# Antibody Fv designs against an ArsR family regulator

The target was an ArsR family transcriptional regulator from Methanomassiliicoccales, or possibly one domain of it. The site was mainly helical, with an adjoining patch of strands and loops.

Target sequence: MDARSISRVMNDDYCARMLVWAMEAPRTVAEMSNSLGIPISACYNRVHLLEGLDLMECVERRRSPSGKFIMVYSSRIRKATIFVDRGAMRVRLELNDGKVEDLPLLDADELL

Starting Fv: VH: DVQLQESGPSLVKPSQTLSLTCSVTGDSISIGRWSWIRKFPGNRLEYMGYVDSSGSTFYNPSLKSRISITRDTSKNQYYLDLNSVTTEDTATYYCANEGLEYWGQGTLVTVSA VL: DIVLTQSPATLSVTPGNSVSLSCRASQSVDFALHWYQQKSHESPRLLIKYIFIRESGIPSRFRGRGRGTRFRLSINSVETEDFGMYFCQQNDNDLLTFGGGTKLEIK

This is the structural model for those sequences.
């Protein structure tokens, strides 16, 4: 987990809202899209992105009435703190397994 | 552990139909999207289309009147049919899963008189 | 169609040196930009998904970055096994497109 990747997702409105929404309860991609008003394709891509960053995880595979699997996701973030230290923005992420990440929060210009 | 393998003829005559089979092991084709991609001489890759979990398809507009992608979930296979081929359809054809994470080994199809 | 333009077409590098490959999209592709490696007589291999997520088994010397329409793949300390073709690919819509590729070759 590195500062560039985390900063990119924390600066993305859809990622931030999806992470928060899935903290309260496990959600399917369809539930995130419908409840948050985010296009389904944007939710799908962001779930895979967040899963790859270890910030979201599939916690259940449901079989639908048609026999297809529907993945249910939960945020792995237990707590996130954004703060200023020595004139720089930082983020402290506390994950569900007790792991803590403390990283600089880079702005959009620094990410390019 | 997902494996995909293309099979079919390596030589097809102009105006005929190119027909390929993708055999999938280690995952069910009834879930997700299953794709065909081709690589022309000169290293240009072209996405051809997919069949999804409902049996619905998407086709590259450049191919739309000539392409058909179908499946047989009981055999865990899906298929490419490309009609009315020309020498410009000579390419290596790949099948791939959703996300294009796993690819078949590819099969070279030459269209020649 | 979303056009992906890769540059340069060919990169010559001595093993141990670092390189950066460019991919530019004709319109924003959001996070939906991925990188593939293809060696001679092999199938494409997914390296990086969603701009910066390394696929399992991909060495940490491969790093992706970018935003919107401008993306880069960096390879730090190139090894002899890294020579081959590199493609970017987008799936922001159902019509997936690939870049024209960058050939990484020994100098």
């Amino acid at each position: 987990m590195d500062a560039r990747s985390i900063s990119r997702v924390m600066n993305d409105d859809y990622c931030a809202r999806m992470l928060v929404w899935a903290m309260e309860a496990p959600r399917t991609v369809a539930e995130m899209s419908n409840s948050l008003g985010i296009p389904i394709s944007a939710c799908y891509n962001r779930v895979h992105l967040l899963e790859g960053l270890d910030l979201m995880e599939c916690v259940e595979r449901r079989r639908s009435p048609s026999g297809k699997f529907i993945m249910v996701y939960s945020s792995r973030i237990r707590k996130a703190t954004i703060f200023v230290d020595r004139g720089a923005m930082r983020v402290r992420l506390e994950l569900n397994d007790g792991k803590v990440e403390d990283l600089p929060l880079l702005d959009a210009d620094e990410l390019l | 552990d997902v494996q995909l393998q293309e099979s079919g003829p390596s030589l097809v005559k102009p105006s005929q139909t190119l027909s390929l089979t993708c055999s999938v092991t280690g995952d069910s084709i009834s879930i997700g999207r299953w794709s065909w991609i081709r690589k022309f001489p000169g290293n240009r890759l072209e996405y051809m289309g997919y069949v999804d979990s409902s049996g619905s398809t998407f086709y590259n507009p450049s191919l739309k009147s000539r392409i058909s992608i179908t499946r047989d979930t009981s055999k865990n296979q899906y298929y490419l049919d490309l009609n009315s081929v020309t020498t410009e359809d000579t390419a290596t054809y790949y099948c791939a899963n959703e996300g294009l994470e796993y690819w078949g080994q590819g099969t070279l199809v030459t269209v020649s008189a | 169609d979303i056009v992906l333009t890769q540059s340069p077409a060919t990169l010559s590098v001595t093993p141990g040196n670092s390189v950066s490959l460019s991919c530019r999209a004709s319109q924003s592709v959001d996070f939906a930009l991925h990188w593939y490696q293809q060696k001679s007589h092999e199938s494409p291999r997914l390296l990086i998904k969603y701009i910066f997520i390394r696929e399992s088994g991909i060495p940490s010397r491969f790093r992706g970055r970018g935003r919107g329409t401008r993306f880069r793949l960096s390879i730090n300390s190139v090894e002899t096994e890294d020579f081959g073709m590199y493609f970017c690919q987008q799936n922001d819509n159902d019509l997936l497109t690939f870049g024209g590729g960058t050939k990484l070759e020994i100098k």

All structures and outcomes here were computed, so they are predictions of binding and not measurements. Binder residues carry H: for the heavy chain or L: for the light chain and are numbered sequentially along each, without an antibody numbering scheme. Residues with no prefix belong to the target.

At the start, CDR-L1 and CDR-L2 made most of the contacts, while H:Ile31 lay against Phe69. Each design was one substitution in the template, meaning the best sequence up to that point.

## The helical surface around His48

Carrying L:Tyr50 to Gly, the binder was predicted to bind far worse than the template. This CDR-L2 tyrosine had rested against Asn45, His48 and Leu49, and without it no reliable binding pose emerged. Glycine has no side chain to cover that surface and also loosens a loop, and either effect could have contributed.

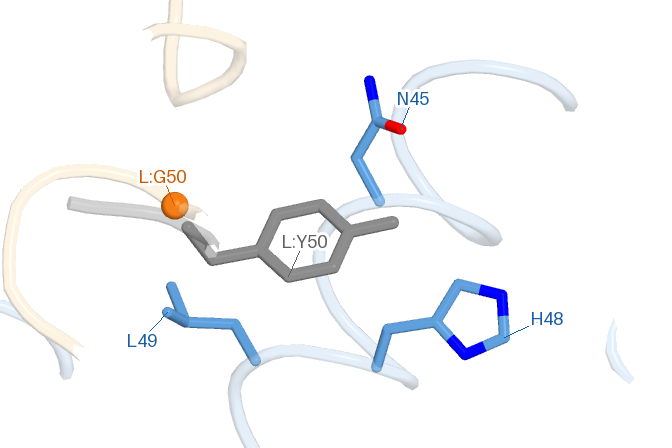
L:Tyr50 to Gly beside Asn45, His48 and Leu49, with the old side chain in gray, the new residue in orange and target residues in blue. Each close-up shows one of several predicted models, with close polar atoms joined by dashes; the discussion ignores those that don't recur across predictions.

H:Gly99 to Phe was a predicted improvement on the template. The glycine, in CDR-H3, had made no consistent contact, whereas the phenylalanine packed against His48. An aromatic ring suits the flat side chain of histidine, and the added buried surface probably explained the gain. This design became the template.

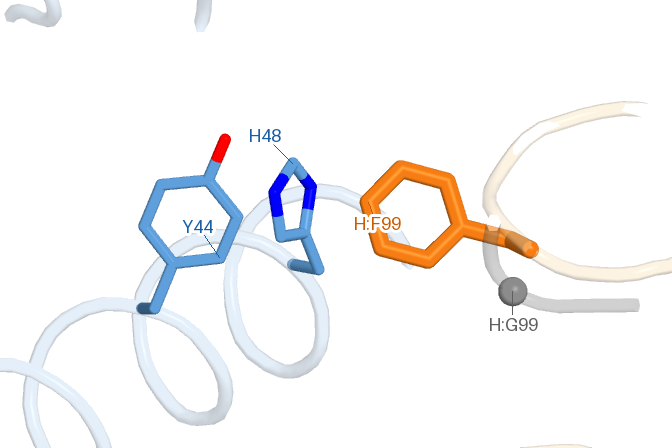
H:Gly99 to Phe, with Tyr44 and His48.

## The light-chain loops facing Arg8, Asn45 and Arg46

Between the template and the L:Asp30 to Glu variant, neither was predicted to be the better binder. Both acids formed a salt bridge from CDR-L1 to Arg46, whose long, flexible side chain could apparently accommodate the extra methylene. The aspartate stayed.

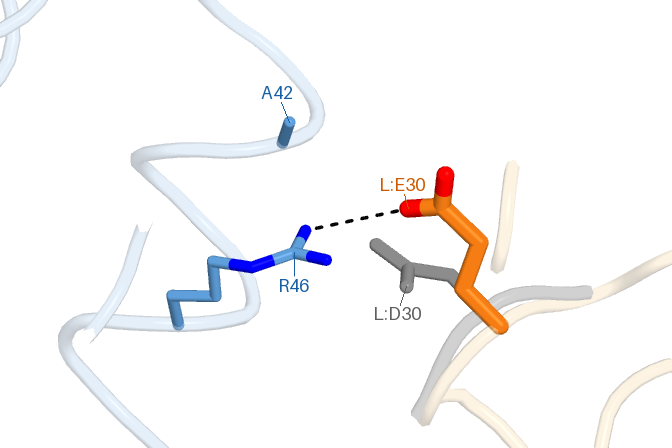
L:Asp30 to Glu, with Ala42 and Arg46.

With L:Ala32 to Ser, computed affinity held. The CDR-L1 alanine had only grazed Asn45. Serine hydrogen-bonded to it, as did the backbone of L:Asn91, yet the substitution was not kept. New hydrogen bonds may gain little when they replace bonds to water.

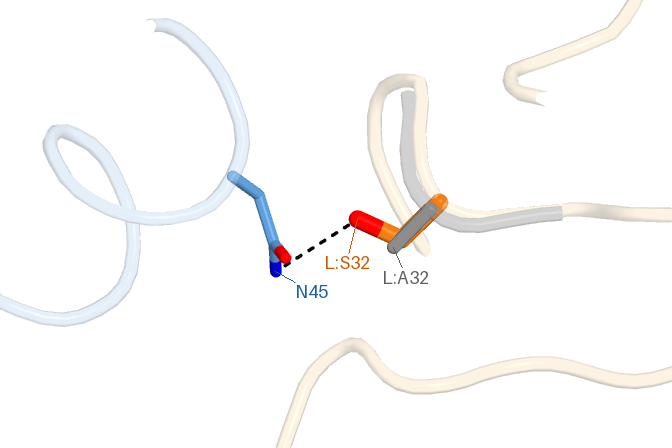
L:Ala32 to Ser, with Asn45.

Carrying L:Ala32 to Phe, the binder was expected to bind far worse than the template. The ring packed against Asn45, and contacts appeared with Tyr44 and His48. However, L:Phe31 came away from Arg46, and L:Phe52 from Leu49 and Leu53. The bulky group seemed to shift the Fv at the expense of its existing packing.

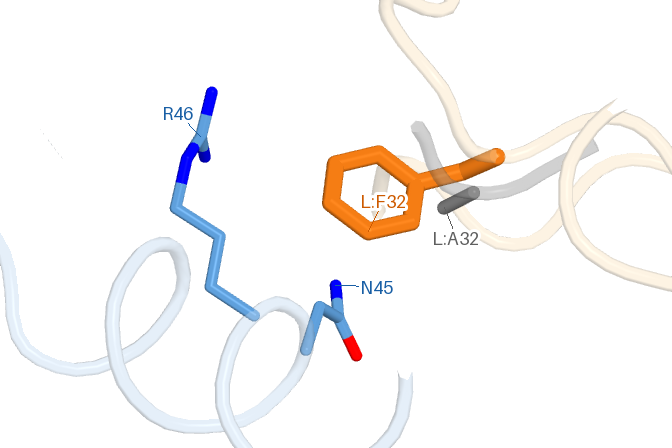
L:Ala32 to Phe, with Asn45 and Arg46.

L:Tyr50 to Glu was a large predicted regression. As with glycine, the packing on Asn45, His48 and Leu49 gave way to a complex with no dependable pose. Two such different replacements suggested that the ring itself mattered, and a carboxylate would also be a poor neighbor for Leu49.

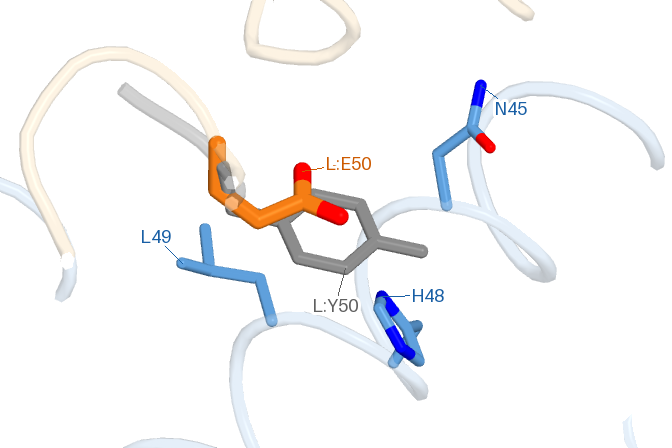
L:Tyr50 to Glu, with Asn45, His48 and Leu49.

Of the template and the L:Ile51 to Thr variant, the template was the better predicted binder. The CDR-L2 isoleucine had lightly brushed Arg8, and threonine made no lasting contact. L:Phe31 lost its packing on Arg8 and Asp12, and the L:Gly66 backbone lost its hydrogen bond to Arg8. L:Arg67 gained a salt bridge with Asp12 but also approached the like-charged Arg46. The isoleucine may therefore have served mainly to position its neighbors.

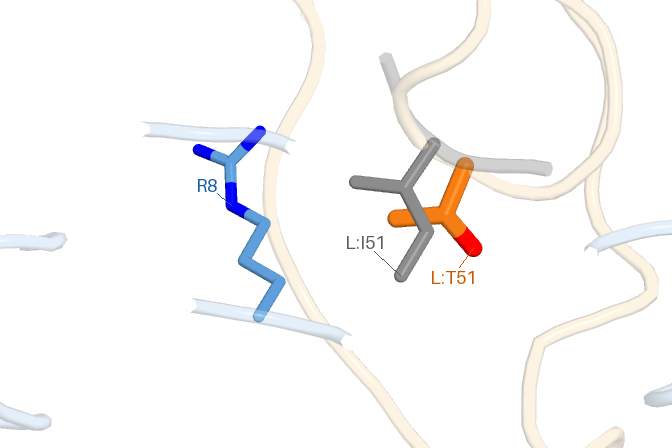
L:Ile51 to Thr, with Arg8.

As a result of L:Asp30 to Arg, modelled affinity fell sharply. The salt bridge to Arg46 was replaced by two positive charges close together. Hydrogen bonds formed to His48 and Asn45, but L:Phe52 lost Leu49 and Leu53, and L:Ile53 lost Gly52. Repulsion, perhaps with the added bulk, appeared to displace the neighboring loop as well.

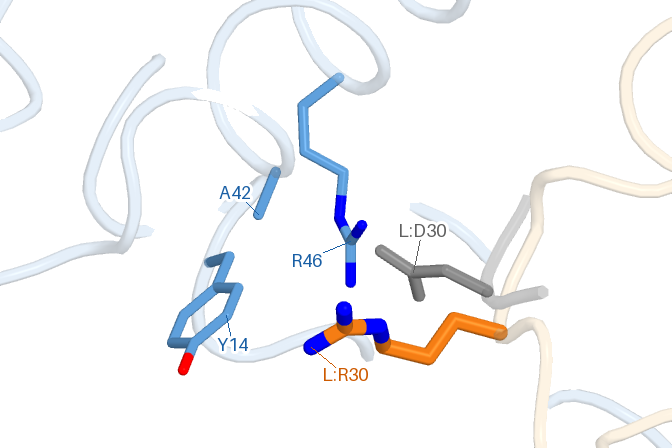
L:Asp30 to Arg, with Tyr14, Ala42 and Arg46.

## The leucine patch and CDR-H1

Carrying L:Ile53 to Val, the binder was predicted to bind better than the template. Isoleucine at this CDR-L2 position had packed on Leu49, Gly52 and Leu53, and valine kept only Gly52 and Leu53. The contacts alone did not explain the gain, though a shorter hydrophobic group may have seated more easily against the helix. The valine was carried forward.

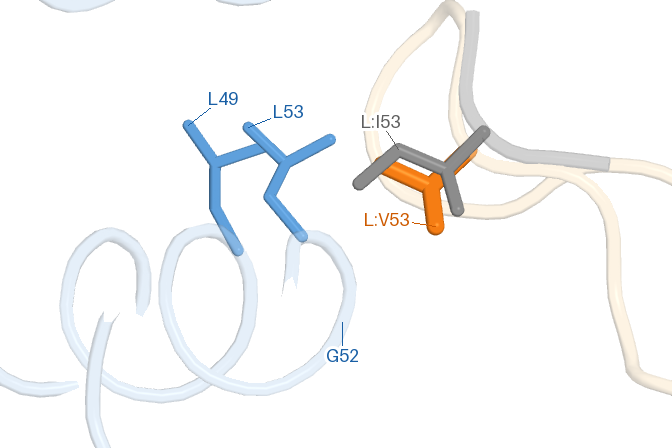
L:Ile53 to Val, with Leu49, Gly52 and Leu53.

H:Arg33 to Lys brought no predicted change from the template. Neither side chain engaged the target steadily from this CDR-H1 position, and the charge was conserved. A hydrogen bond appeared between L:Asp92 and Asn45 without evident benefit, and the arginine was retained.

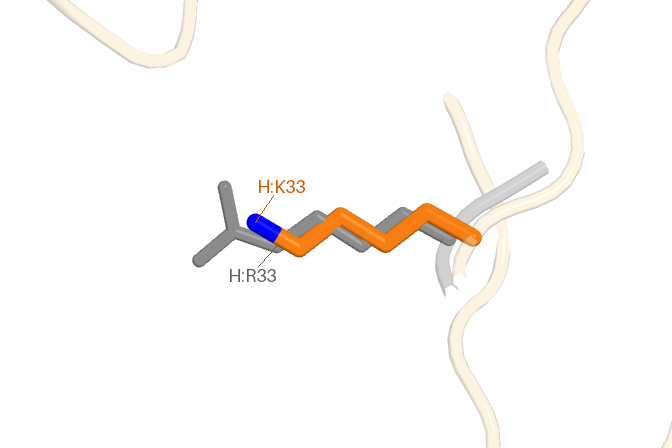
H:Arg33 to Lys, with no target residue near enough to draw.

Compared with the L:Phe52 to Val variant, the template was expected to be the better binder. The CDR-L2 phenylalanine had spanned Ser5, Arg8, Leu49 and Leu53, while valine reached only Ser5. Hydrophobic character alone seemed insufficient without the reach to cover the leucines.

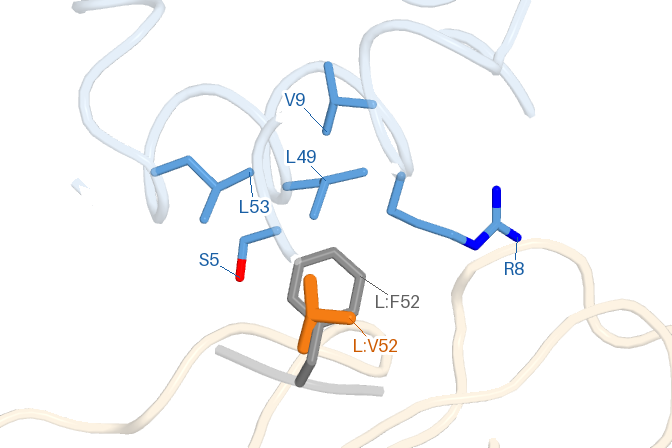
L:Phe52 to Val, with Ser5, Arg8, Val9, Leu49 and Leu53.

## The strand patch and CDR-L3

With H:Gly32 to Thr, predicted affinity increased. The CDR-H1 glycine had no regular partner, and threonine made only glancing contact with Met71. Elsewhere, H:Ile31 gained packing on Arg61, and both L:Asp30 and L:Asp92 hydrogen-bonded to Asn45. Threonine restricts the backbone more than glycine, so it may have helped indirectly by steadying the loop. This design became the template.

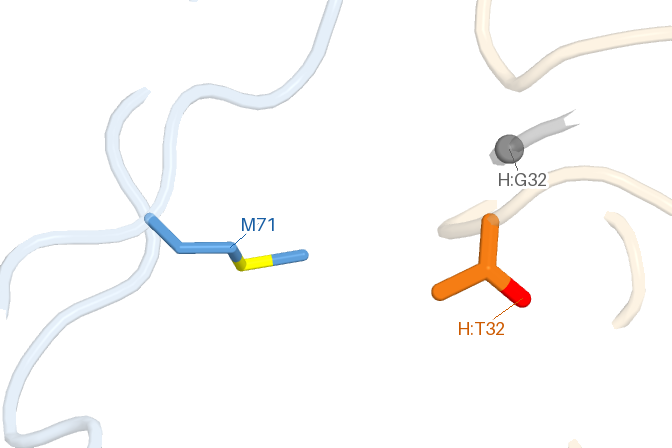
H:Gly32 to Thr, with Met71.

Carrying L:Asn91 to Thr, the binder was modelled as binding much like the template. Both small polar residues only skimmed Asn45 from CDR-L3, so little was gained or lost. The asparagine remained.

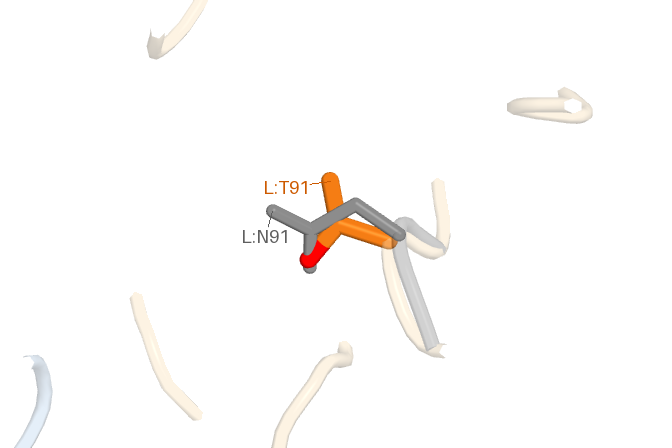
L:Asn91 to Thr, with no target residue in drawing range.

H:Asp52 to Trp was a predicted regression from the template. The CDR-H2 aspartate had formed a salt bridge with Lys68, which tryptophan could only lie against. H:Ser54 also lost Lys68, H:Ile31 lost Arg61, and L:Asp30 lost its hydrogen bond to Asn45. Removing the charge pair and adding bulk could both have contributed.

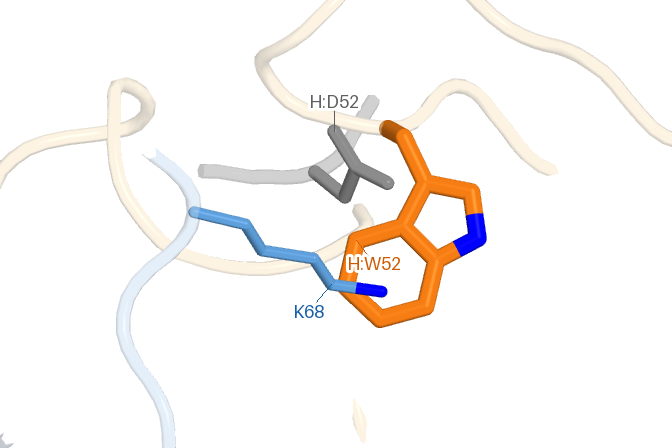
H:Asp52 to Trp, with Lys68.

## The surroundings of Asn45 and the edge of CDR-L2

Of the template and the L:Asp30 to Gln variant, neither was favored in predicted binding. Aspartate had paired with Arg46 and hydrogen-bonded to Asn45, whereas glutamine hydrogen-bonded to Arg46. Asn45 gained bonds from L:Tyr50 and L:Asn91 and lost the one from L:Asp92. Together with the glutamate and arginine results, this suggested that a neutral polar partner for Arg46 was enough, provided the position was not positive. The template was unchanged.

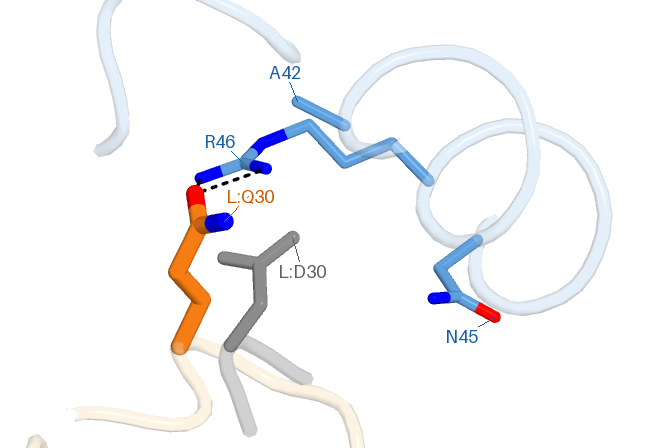
L:Asp30 to Gln, with Ala42, Asn45 and Arg46.

As a result of L:Ala32 to Val, computed affinity decreased. Valine pressed on Asn45 where alanine had hardly met it, but L:Asp30 and L:Tyr50 lost their contacts with that residue, and H:Ile31 left Arg61. With serine tolerated and phenylalanine heavily penalized, the position appeared to have room only for a small side chain.

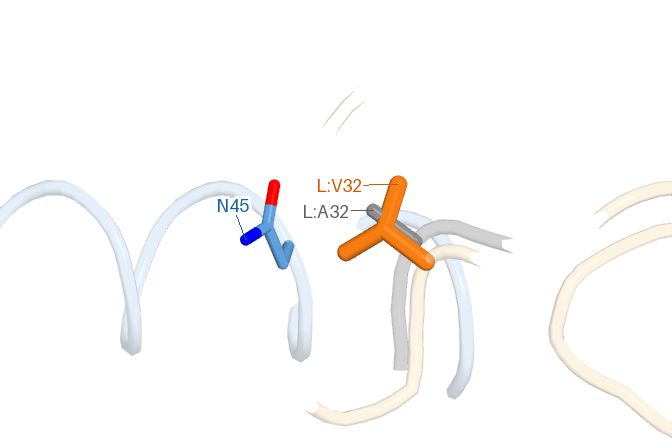
L:Ala32 to Val, with Asn45.

Carrying L:Arg54 to Gly, the binder was predicted to bind about as well as the template. Neither residue made a persistent contact from this end of CDR-L2, which probably explained why a whole side chain could be removed. The substitution was not adopted.

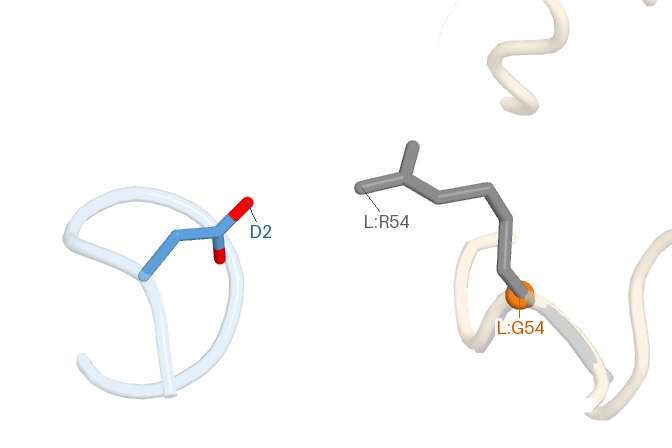
L:Arg54 to Gly, with Asp2.

L:Asp92 to Glu left predicted binding essentially unchanged. The CDR-L3 aspartate had hydrogen-bonded to Asn45, while glutamate made only faint contact with Ser41 and Asn45. The bond from L:Asp30 to Asn45 also disappeared, suggesting that these bonds individually contributed little. The aspartate was kept.

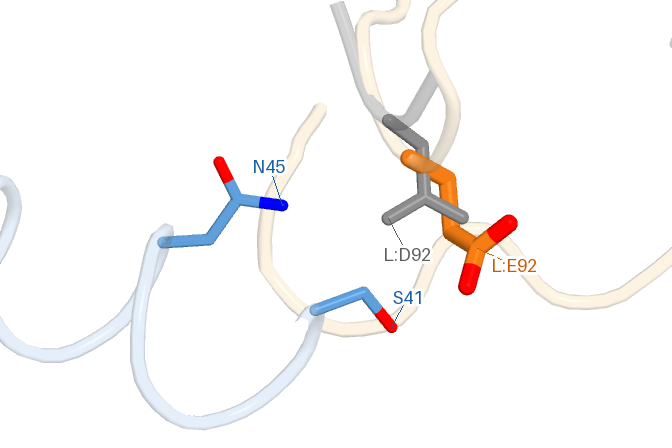
L:Asp92 to Glu, with Ser41 and Asn45.

## The whole interface

The best design combined H:Gly99 to Phe, L:Ile53 to Val and H:Gly32 to Thr. It was predicted to bind far better than the starting Fv, and its interface was modelled with confidence.

Final Fv: VH: DVQLQESGPSLVKPSQTLSLTCSVTGDSISITRWSWIRKFPGNRLEYMGYVDSSGSTFYNPSLKSRISITRDTSKNQYYLDLNSVTTEDTATYYCANEFLEYWGQGTLVTVSA VL: DIVLTQSPATLSVTPGNSVSLSCRASQSVDFALHWYQQKSHESPRLLIKYIFVRESGIPSRFRGRGRGTRFRLSINSVETEDFGMYFCQQNDNDLLTFGGGTKLEIK

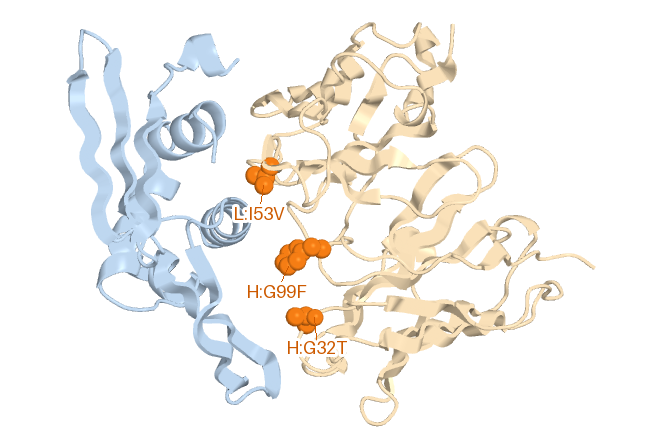
The final complex, with the target in pale blue, the binder in pale orange and side chains that differ from the start as orange spheres.

The predictions favored aromatic coverage of the target's helices: L:Tyr50 over Asn45, His48 and Leu49, L:Phe52 reaching from Ser5 and Arg8 to the leucines, and H:Phe99 against His48. L:Phe31 also packed on this surface, though it was never varied. Around these rings, they favored compact L:Val53 beside Gly52 and Leu53, and isoleucine over threonine at L:51.

Among the polar contacts, the predictions favored an acidic or neutral polar residue at L:30 for Arg46, and aspartate at H:52 for Lys68. They preferred threonine to glycine at H:32, and alanine or serine at L:32. Extra hydrogen bonds to Asn45 did not reliably help. The changes they disfavored were removing the CDR-L2 rings, crowding Asn45 from L:32, exchanging the acid at Lys68 for a bulky ring, and placing a positive charge at L:30 opposite Arg46.